# Side-chain substitutions in a minibinder against a MoaD family protein

The site on this MoaD family protein from Eubacteriales poses a mixed chemical problem. Hydrophobic strand and loop residues lie among lysines, arginines and exposed backbone, so a binder must cover a greasy surface while accommodating positive charges and hydrogen-bonding groups.

Target sequence: MIEIRLKTILGIVNLVGGLKEQKVYIEQDARVFDLLEILVLKYGHEFKQKIFDDSMEINRGIAMFINGRNIYALDGLKTKLCLGDEFLIFPPVGGG

Starting design, an 82-residue helical minibinder: SEEEREALRGQFERMKEGVERMRTALEENESPSLAEARERFEELVAFMEELEESIEAGEATDAAFVEFAELLDDVNDLLRAQ

In silico complex, binder last:
Amino acid sequence: MIEIRLKTILGIVNLVGGLKEQKVYIEQDARVFDLLEILVLKYGHEFKQKIFDDSMEINRGIAMFINGRNIYALDGLKTKLCLGDEFLIFPPVGGG
Amino acid sequence: SEEEREALRGQFERMKEGVERMRTALEENESPSLAEARERFEELVAFMEELEESIEAGEATDAAFVEFAELLDDVNDLLRAQ
């Protein structure tokens, strides 16, 4: 198991227990998609619906960064996570 | 890559829509209790305009985008606290 720091802002914060920052423990060879599945298991259907469409594709406008780098400049959902990585996720901006 | 740039622009445009809604909300409510939110909103708008220029020039960084999102979150928090 490796530890990563999950950061959330905007409309995702209330879907993850109101925590803007938390530690998440994942398997050593886990990728971004595996992390998202762990979060779906932990936080349930509202989190899942915010992140994924019915085809399990990422909803438009969901932004994800690892250590300040957009995952789509890396390997997207297949990007490998490493010990101590900071993972930031936020939704399309809503009116409030 | 070109796909990355288009995705960034799309995300930026959606965030601008959020900024515009905040502008409207602040313009419709002149309460002194929103003074800090208005001040932080002006900082957000200035940053957004610089970031937009950088995006158009193909020079935007992920770090600048993350900072924009964090500033937006700060203003959002101030508005929700009212």

All complexes described here are models, and the binding outcomes are predicted from them rather than measured.

Initially, the binder's third helix supplies most contacts, lying against target Ile9, Leu10, Phe65, Leu88 and Phe90 and pairing acidic side chains with target Lys7, Lys20 and Arg69. Every mutation is in the binder, and each trial is made from and compared with the current lead, the best design so far.

## Trial 1: Ala69Val + Asp73Glu

Ala69Val + Asp73Glu scores far below the starting design. In the original third helix, Ala69 rests against target Phe90, while Asp73 touches target Ile9 and Leu10, hydrogen-bonds to the Leu10 backbone and forms a salt bridge with target Lys20. The variant cannot be placed reliably. Both replacements are larger, so crowding is possible.

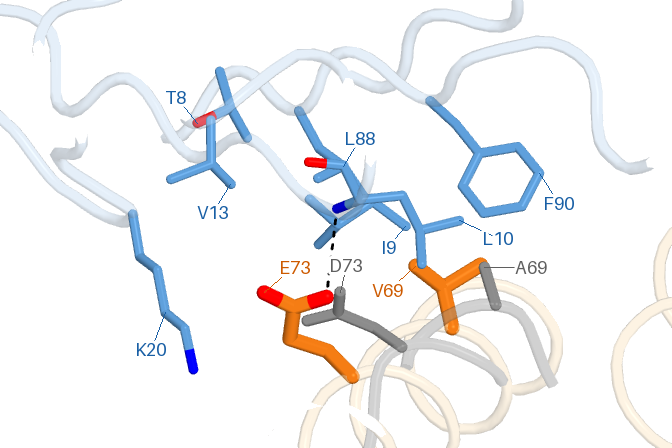
Asp73Glu and Ala69Val near target Ile9, Leu10, Lys20 and Phe90, with old side chains gray, new ones orange and target residues blue. The close-ups each come from a single predicted structure, whose polar contacts are dashed; only those that persist from model to model count as bonds in the text.

## Trial 2: Val66Ile

Val66Ile is expected to enhance affinity and becomes the current lead. Isoleucine keeps valine's third-helix contacts with target Phe65 and Leu88 and also reaches target Gly68. Its extra carbon probably fills this hydrophobic patch more completely.

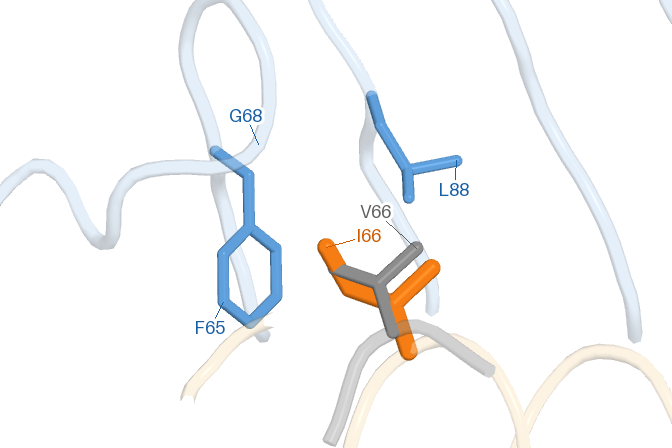
Val66Ile beside target Phe65, Gly68 and Leu88.

## Trial 3: Ala69Gly + Leu72Glu + Asp73Ala

With Ala69Gly + Leu72Glu + Asp73Ala, the design comes out far behind in the prediction, and its binding geometry is uncertain. Glycine removes the methyl group facing target Phe90, glutamate replaces a leucine that grazes target Leu10, and alanine lacks Asp73's carboxylate. Any of these could contribute.

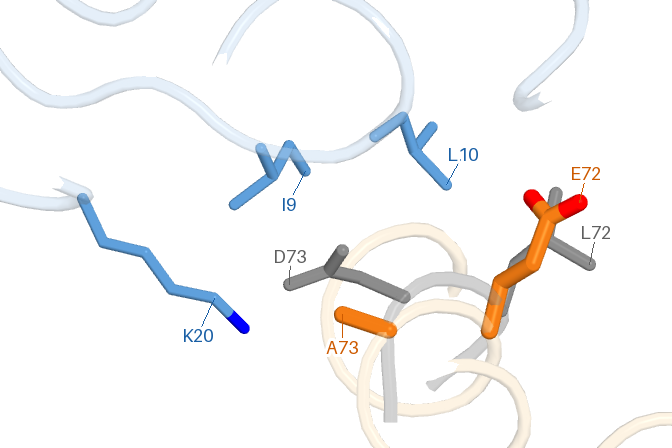
Asp73Ala and Leu72Glu, overlaid on the earlier design's pose, near target Ile9, Leu10 and Lys20.

## Trial 4: Arg21Met + Phe65Ala + Asp73Asn

Arg21Met + Phe65Ala + Asp73Asn scores far below the current lead and yields no dependable complex. Arg21, in the first helix, only brushes target Val93, but binder Phe65 lies against target Phe65 and Phe90. Losing that ring together with Asp73's charge plausibly undermines both hydrophobic and polar attachment.

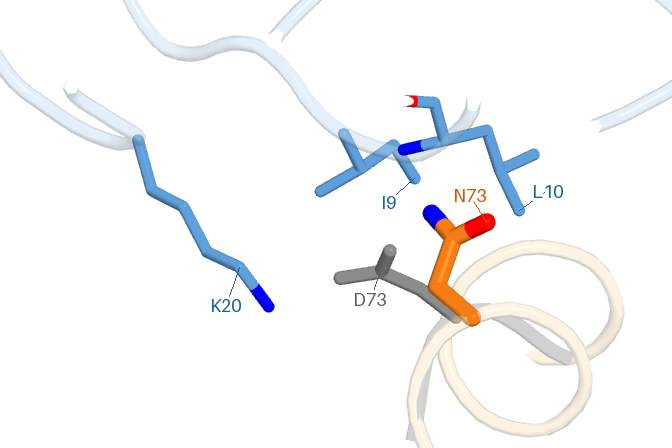
Asp73Asn, overlaid on the earlier design's pose, near target Ile9, Leu10 and Lys20.

## Trial 5: Asp73Glu

Alone, Asp73Glu is expected to reduce affinity. Glutamate retains the contacts with target Ile9, Leu10 and Lys20, including the hydrogen bond and salt bridge, so these do not explain the decline. The longer, more flexible side chain may simply fit less comfortably.

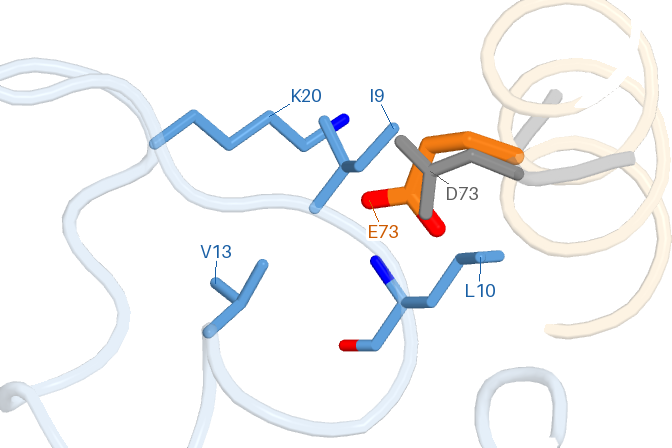
Asp73Glu beside target Ile9, Leu10, Val13 and Lys20.

## Trial 6: Met15Val + Leu72Ile + Asp73Ile

The combination Met15Val + Leu72Ile + Asp73Ile comes out far behind in the prediction, with no well-defined placement. Valine shortens the first-helix side chain that meets target Phe90 and Pro92, and Ile73 cannot reproduce aspartate's polar bonds. All three replacements, including Ile72 near target Leu10, are beta-branched and may also suit a helix less well.

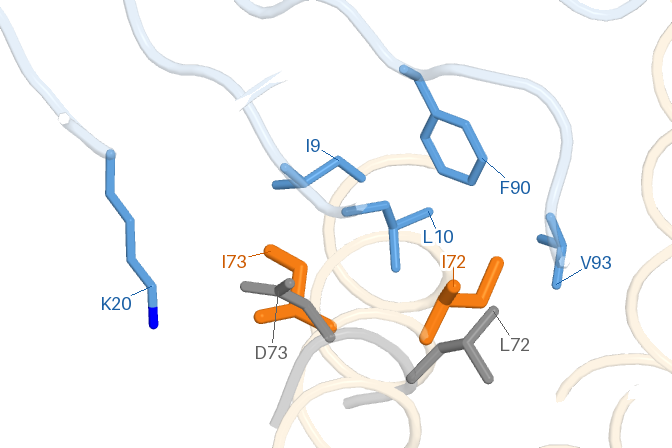
Asp73Ile and Leu72Ile near target Ile9, Leu10, Lys20, Phe90 and Val93.

## Trial 7: Arg21Met

By itself, Arg21Met scores about level with the current lead, which is retained. The marginal contact with target Val93 disappears, while binder Gln11 gains a hydrogen bond to the target's Ile62 backbone. Position 21 appears peripheral, making it an unlikely main cause of the drop in trial 4.

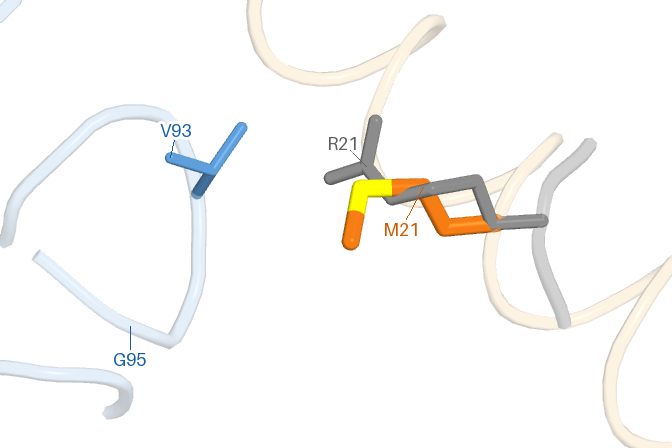
Arg21Met near target Val93 and Gly95.

## Trial 8: Met15His + Asp62Arg

Met15His + Asp62Arg is expected to reduce affinity sharply, and the model gives no trustworthy arrangement. Histidine puts a polar ring where methionine meets target Phe90 and Pro92. Asp62, in the third helix, touches target Phe65 and Asn70 and hydrogen-bonds to the Asn70 backbone. Arginine may disrupt that bond and repel nearby target Arg69, although the two mutations' effects are not separated.

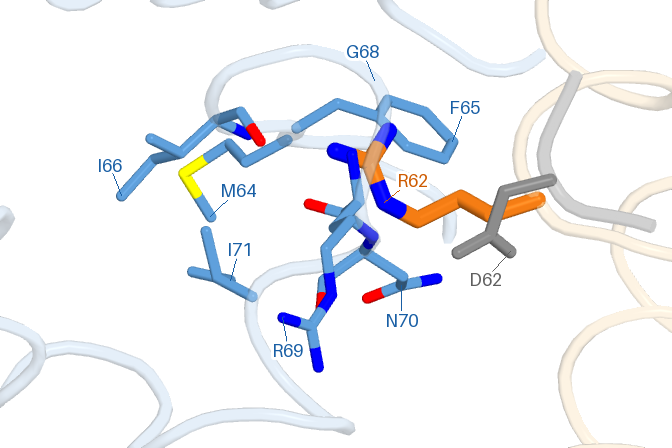
Asp62Arg, overlaid on the earlier design's pose, near target Phe65, Arg69 and Asn70.

## Trial 9: Leu8Tyr + Gly10Glu + Arg14Leu

Leu8Tyr + Gly10Glu + Arg14Leu comes out ahead in the prediction, and all three first-helix mutations enter the current lead. Binder Arg14 touches target Pro92 but sits near the similarly charged target Arg60, whereas leucine packs against both. Glu10 forms a salt bridge with Arg60 where glycine has no lasting contact, and position 8 stays off the target.

Binder Gln11 also gains contact with target Gly61, while binder Phe65 loses target Phe90. Better charge matching around Arg60 is a likely explanation, but no single mutation can be credited.

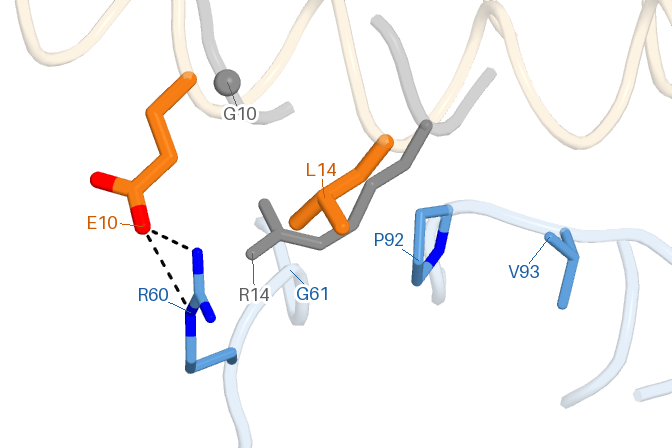
Arg14Leu and Gly10Glu beside target Arg60, Gly61, Pro92 and Val93.

## Trial 10: Ala7Phe + Phe47Val + Asp74Glu

Ala7Phe + Phe47Val + Asp74Glu scores below the current lead. Unlike alanine, Phe7 reaches from the first helix to target Ala63, Asn70 and Tyr72, and binder Phe65 and Leu72 pick up target Phe90 and Val93, respectively. Positions 47 and 74 stay off the target. The added contacts leave the decline unexplained, though shrinking Phe47 in the second helix might loosen the binder's fold.

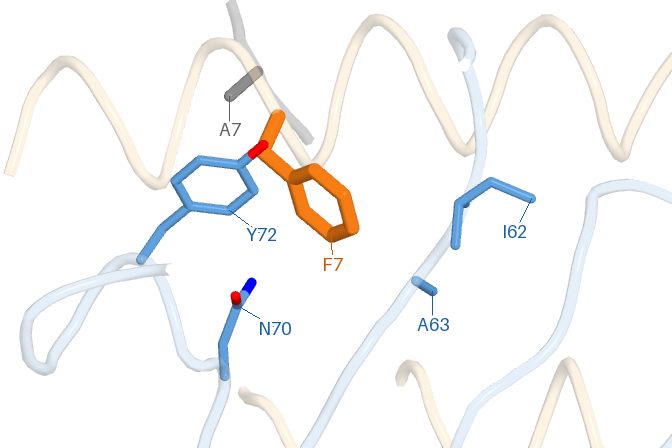
Ala7Phe beside target Ile62, Ala63, Asn70 and Tyr72.

## Trial 11: Glu3Ala + Glu6Ala + Met48Phe

The variant Glu3Ala + Glu6Ala + Met48Phe falls far behind in the prediction. None of these positions engages the target persistently, before or after, and binder Phe65 regains target Phe90, so contacts offer no explanation. Lost first-helix charge or added second-helix bulk might act indirectly.

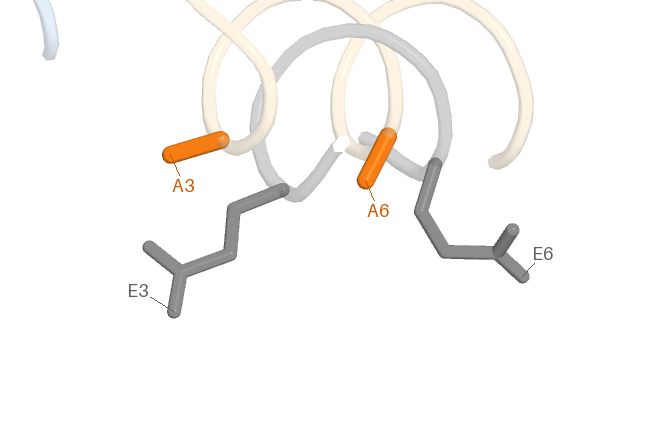
Glu3Ala and Glu6Ala, with no target residue close enough to be drawn.

## Trial 12: Glu3Ala + Ala25Ile

Glu3Ala + Ala25Ile is expected to leave affinity about unchanged and is not adopted. Both first-helix positions remain off the interface. Binder Glu10 loses its salt bridge to target Arg60, suggesting that this bond is dispensable. The result also points to Glu6Ala or Met48Phe as likelier sources of the drop in trial 11.

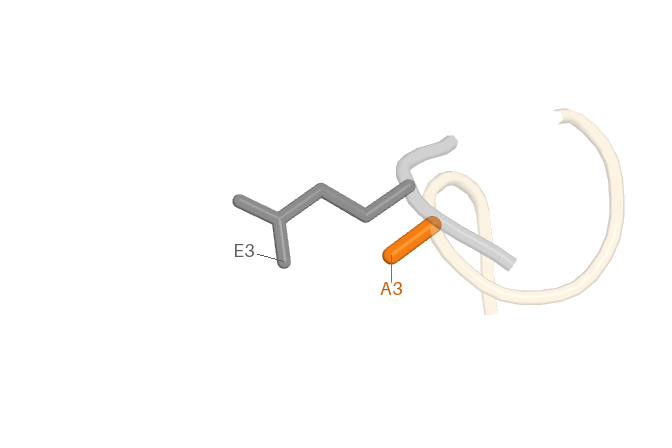
Glu3Ala, with no target residue near enough to appear.

## Trial 13: Glu70Tyr + Leu72Met

Glu70Tyr + Leu72Met scores above the current lead and replaces it. In the third helix, Glu70 only skims target Lys7 and Ile9, whereas tyrosine lies against target Ile9 and Leu88. Methionine preserves leucine's contact with target Leu10. Further along, binder Asn76 meets target Gly94, and binder Arg80 hydrogen-bonds to target Asn14. Aromatic coverage of the hydrophobic surface plausibly helps, although neither mutation is tested alone.

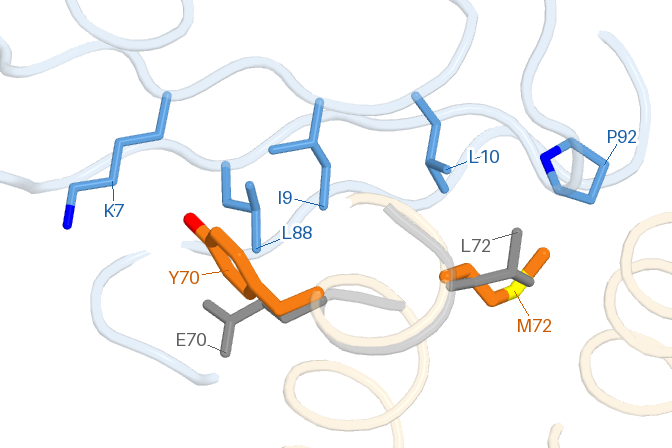
Glu70Tyr and Leu72Met near target Lys7, Ile9, Leu10, Leu88 and Pro92.

## Trial 14: Asp73Asn

On its own, Asp73Asn is expected to reduce affinity. Asparagine keeps the packing against target Ile9 and Leu10 and the backbone hydrogen bond, but loses the salt bridge to target Lys20. Together with trial 5, this suggests that position 73 benefits from both negative charge and a short side chain.

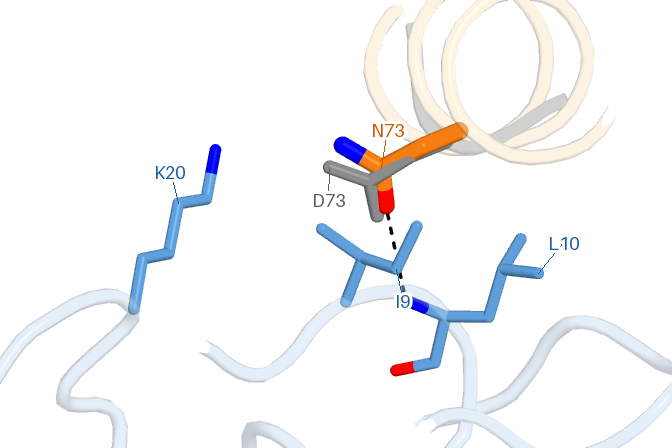
Asp73Asn beside target Ile9, Leu10 and Lys20.

## Trial 15: Met72Lys + Arg80His

Met72Lys + Arg80His comes out behind in the prediction. Lysine still touches target Leu10 and adds a hydrogen bond to the target's Pro92 backbone, while His80 trades arginine's bond to target Asn14 for contact with target Gly96. Placing a charge beside hydrophobic Leu10, losing the Asn14 bond, or both may outweigh the gains.

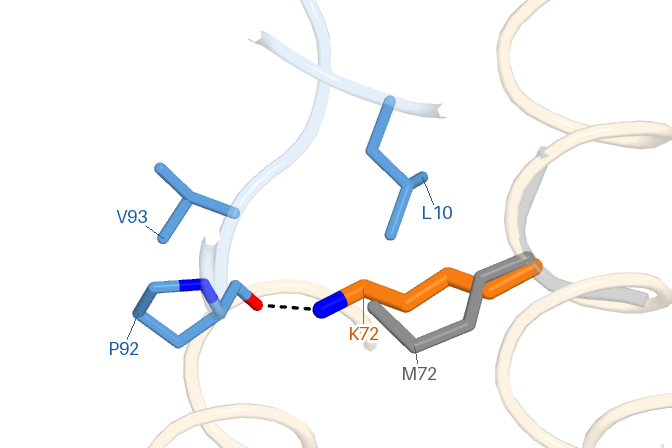
Met72Lys beside target Leu10, Pro92 and Val93.

## Trial 16: Met72Val + Arg80Ser

Met72Val + Arg80Ser scores below the current lead. Valine touches target Val93 instead of Leu10, and serine loses the Asn14 bond without replacing it. Elsewhere, binder Gln11 and Asn76 disengage from target Gly61 and Gly94, respectively, while binder Glu4 reaches target Ala73 and binder Met15 reaches target Leu10 and Val93. The shorter side chains may let the binder settle less favorably.

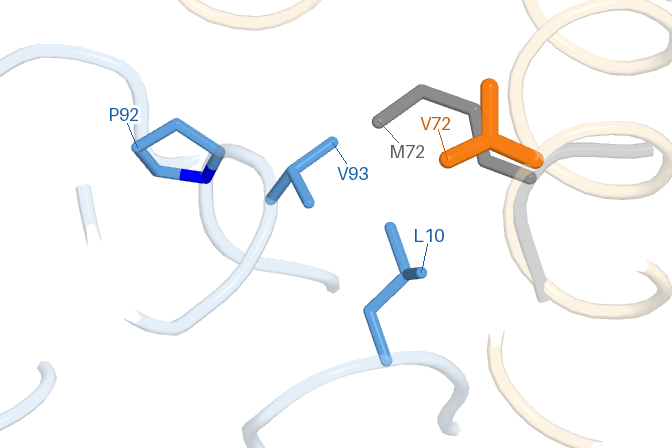
Met72Val near target Leu10, Pro92 and Val93.

## The final design

The best design is that of trial 13, carrying Leu8Tyr + Gly10Glu + Arg14Leu + Val66Ile + Glu70Tyr + Leu72Met. It scores far above the starting design, and its interface is modeled with confidence.

Final sequence: SEEEREAYREQFELMKEGVERMRTALEENESPSLAEARERFEELVAFMEELEESIEAGEATDAAFIEFAYLMDDVNDLLRAQ

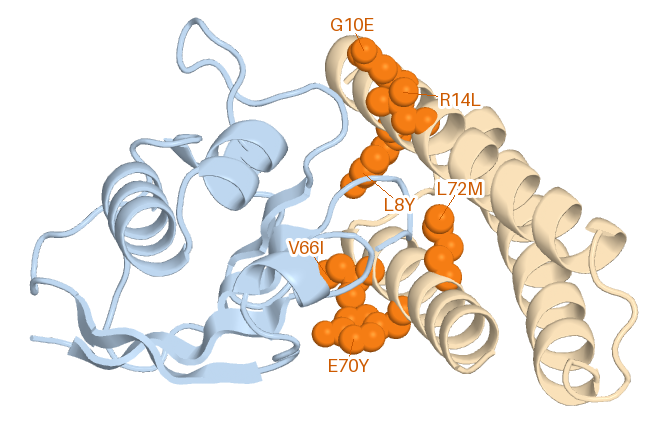
The final complex, with the target pale blue, the binder pale orange and side chains that differ from the start shown as orange spheres.

## What this target wants from a binder

The predictions favor a hydrophobic face on the binder's third helix: Ile66 against target Phe65 and Leu88, small Ala69 against Phe90, aromatic Tyr70 against Ile9 and Leu88, and Met72 against Leu10. From the first helix, Leu14 and Met15 extend this coverage to target Arg60, Pro92 and Phe90.

Polar residues border that face. The clearest preference is for a short, acidic side chain at binder position 73, joining the target's Leu10 backbone and Lys20. Binder Asp77 also pairs with Lys20, while Asp62, Gln11 and Arg80 hydrogen-bond to target Asn70, Gly61 and Asn14, respectively. Binder Glu10 complements target Arg60 but appears optional.

The predictions argue against lengthening or neutralizing Asp73. Less directly, because the evidence comes from combined mutations, they disfavor positive charge near target Arg60 and Arg69, charged or beta-branched residues at binder position 72, and replacing binder Met15, Phe65, Ala69 or Arg80. Added contacts alone do not ensure better predicted affinity, and mutations away from the interface can still lower it.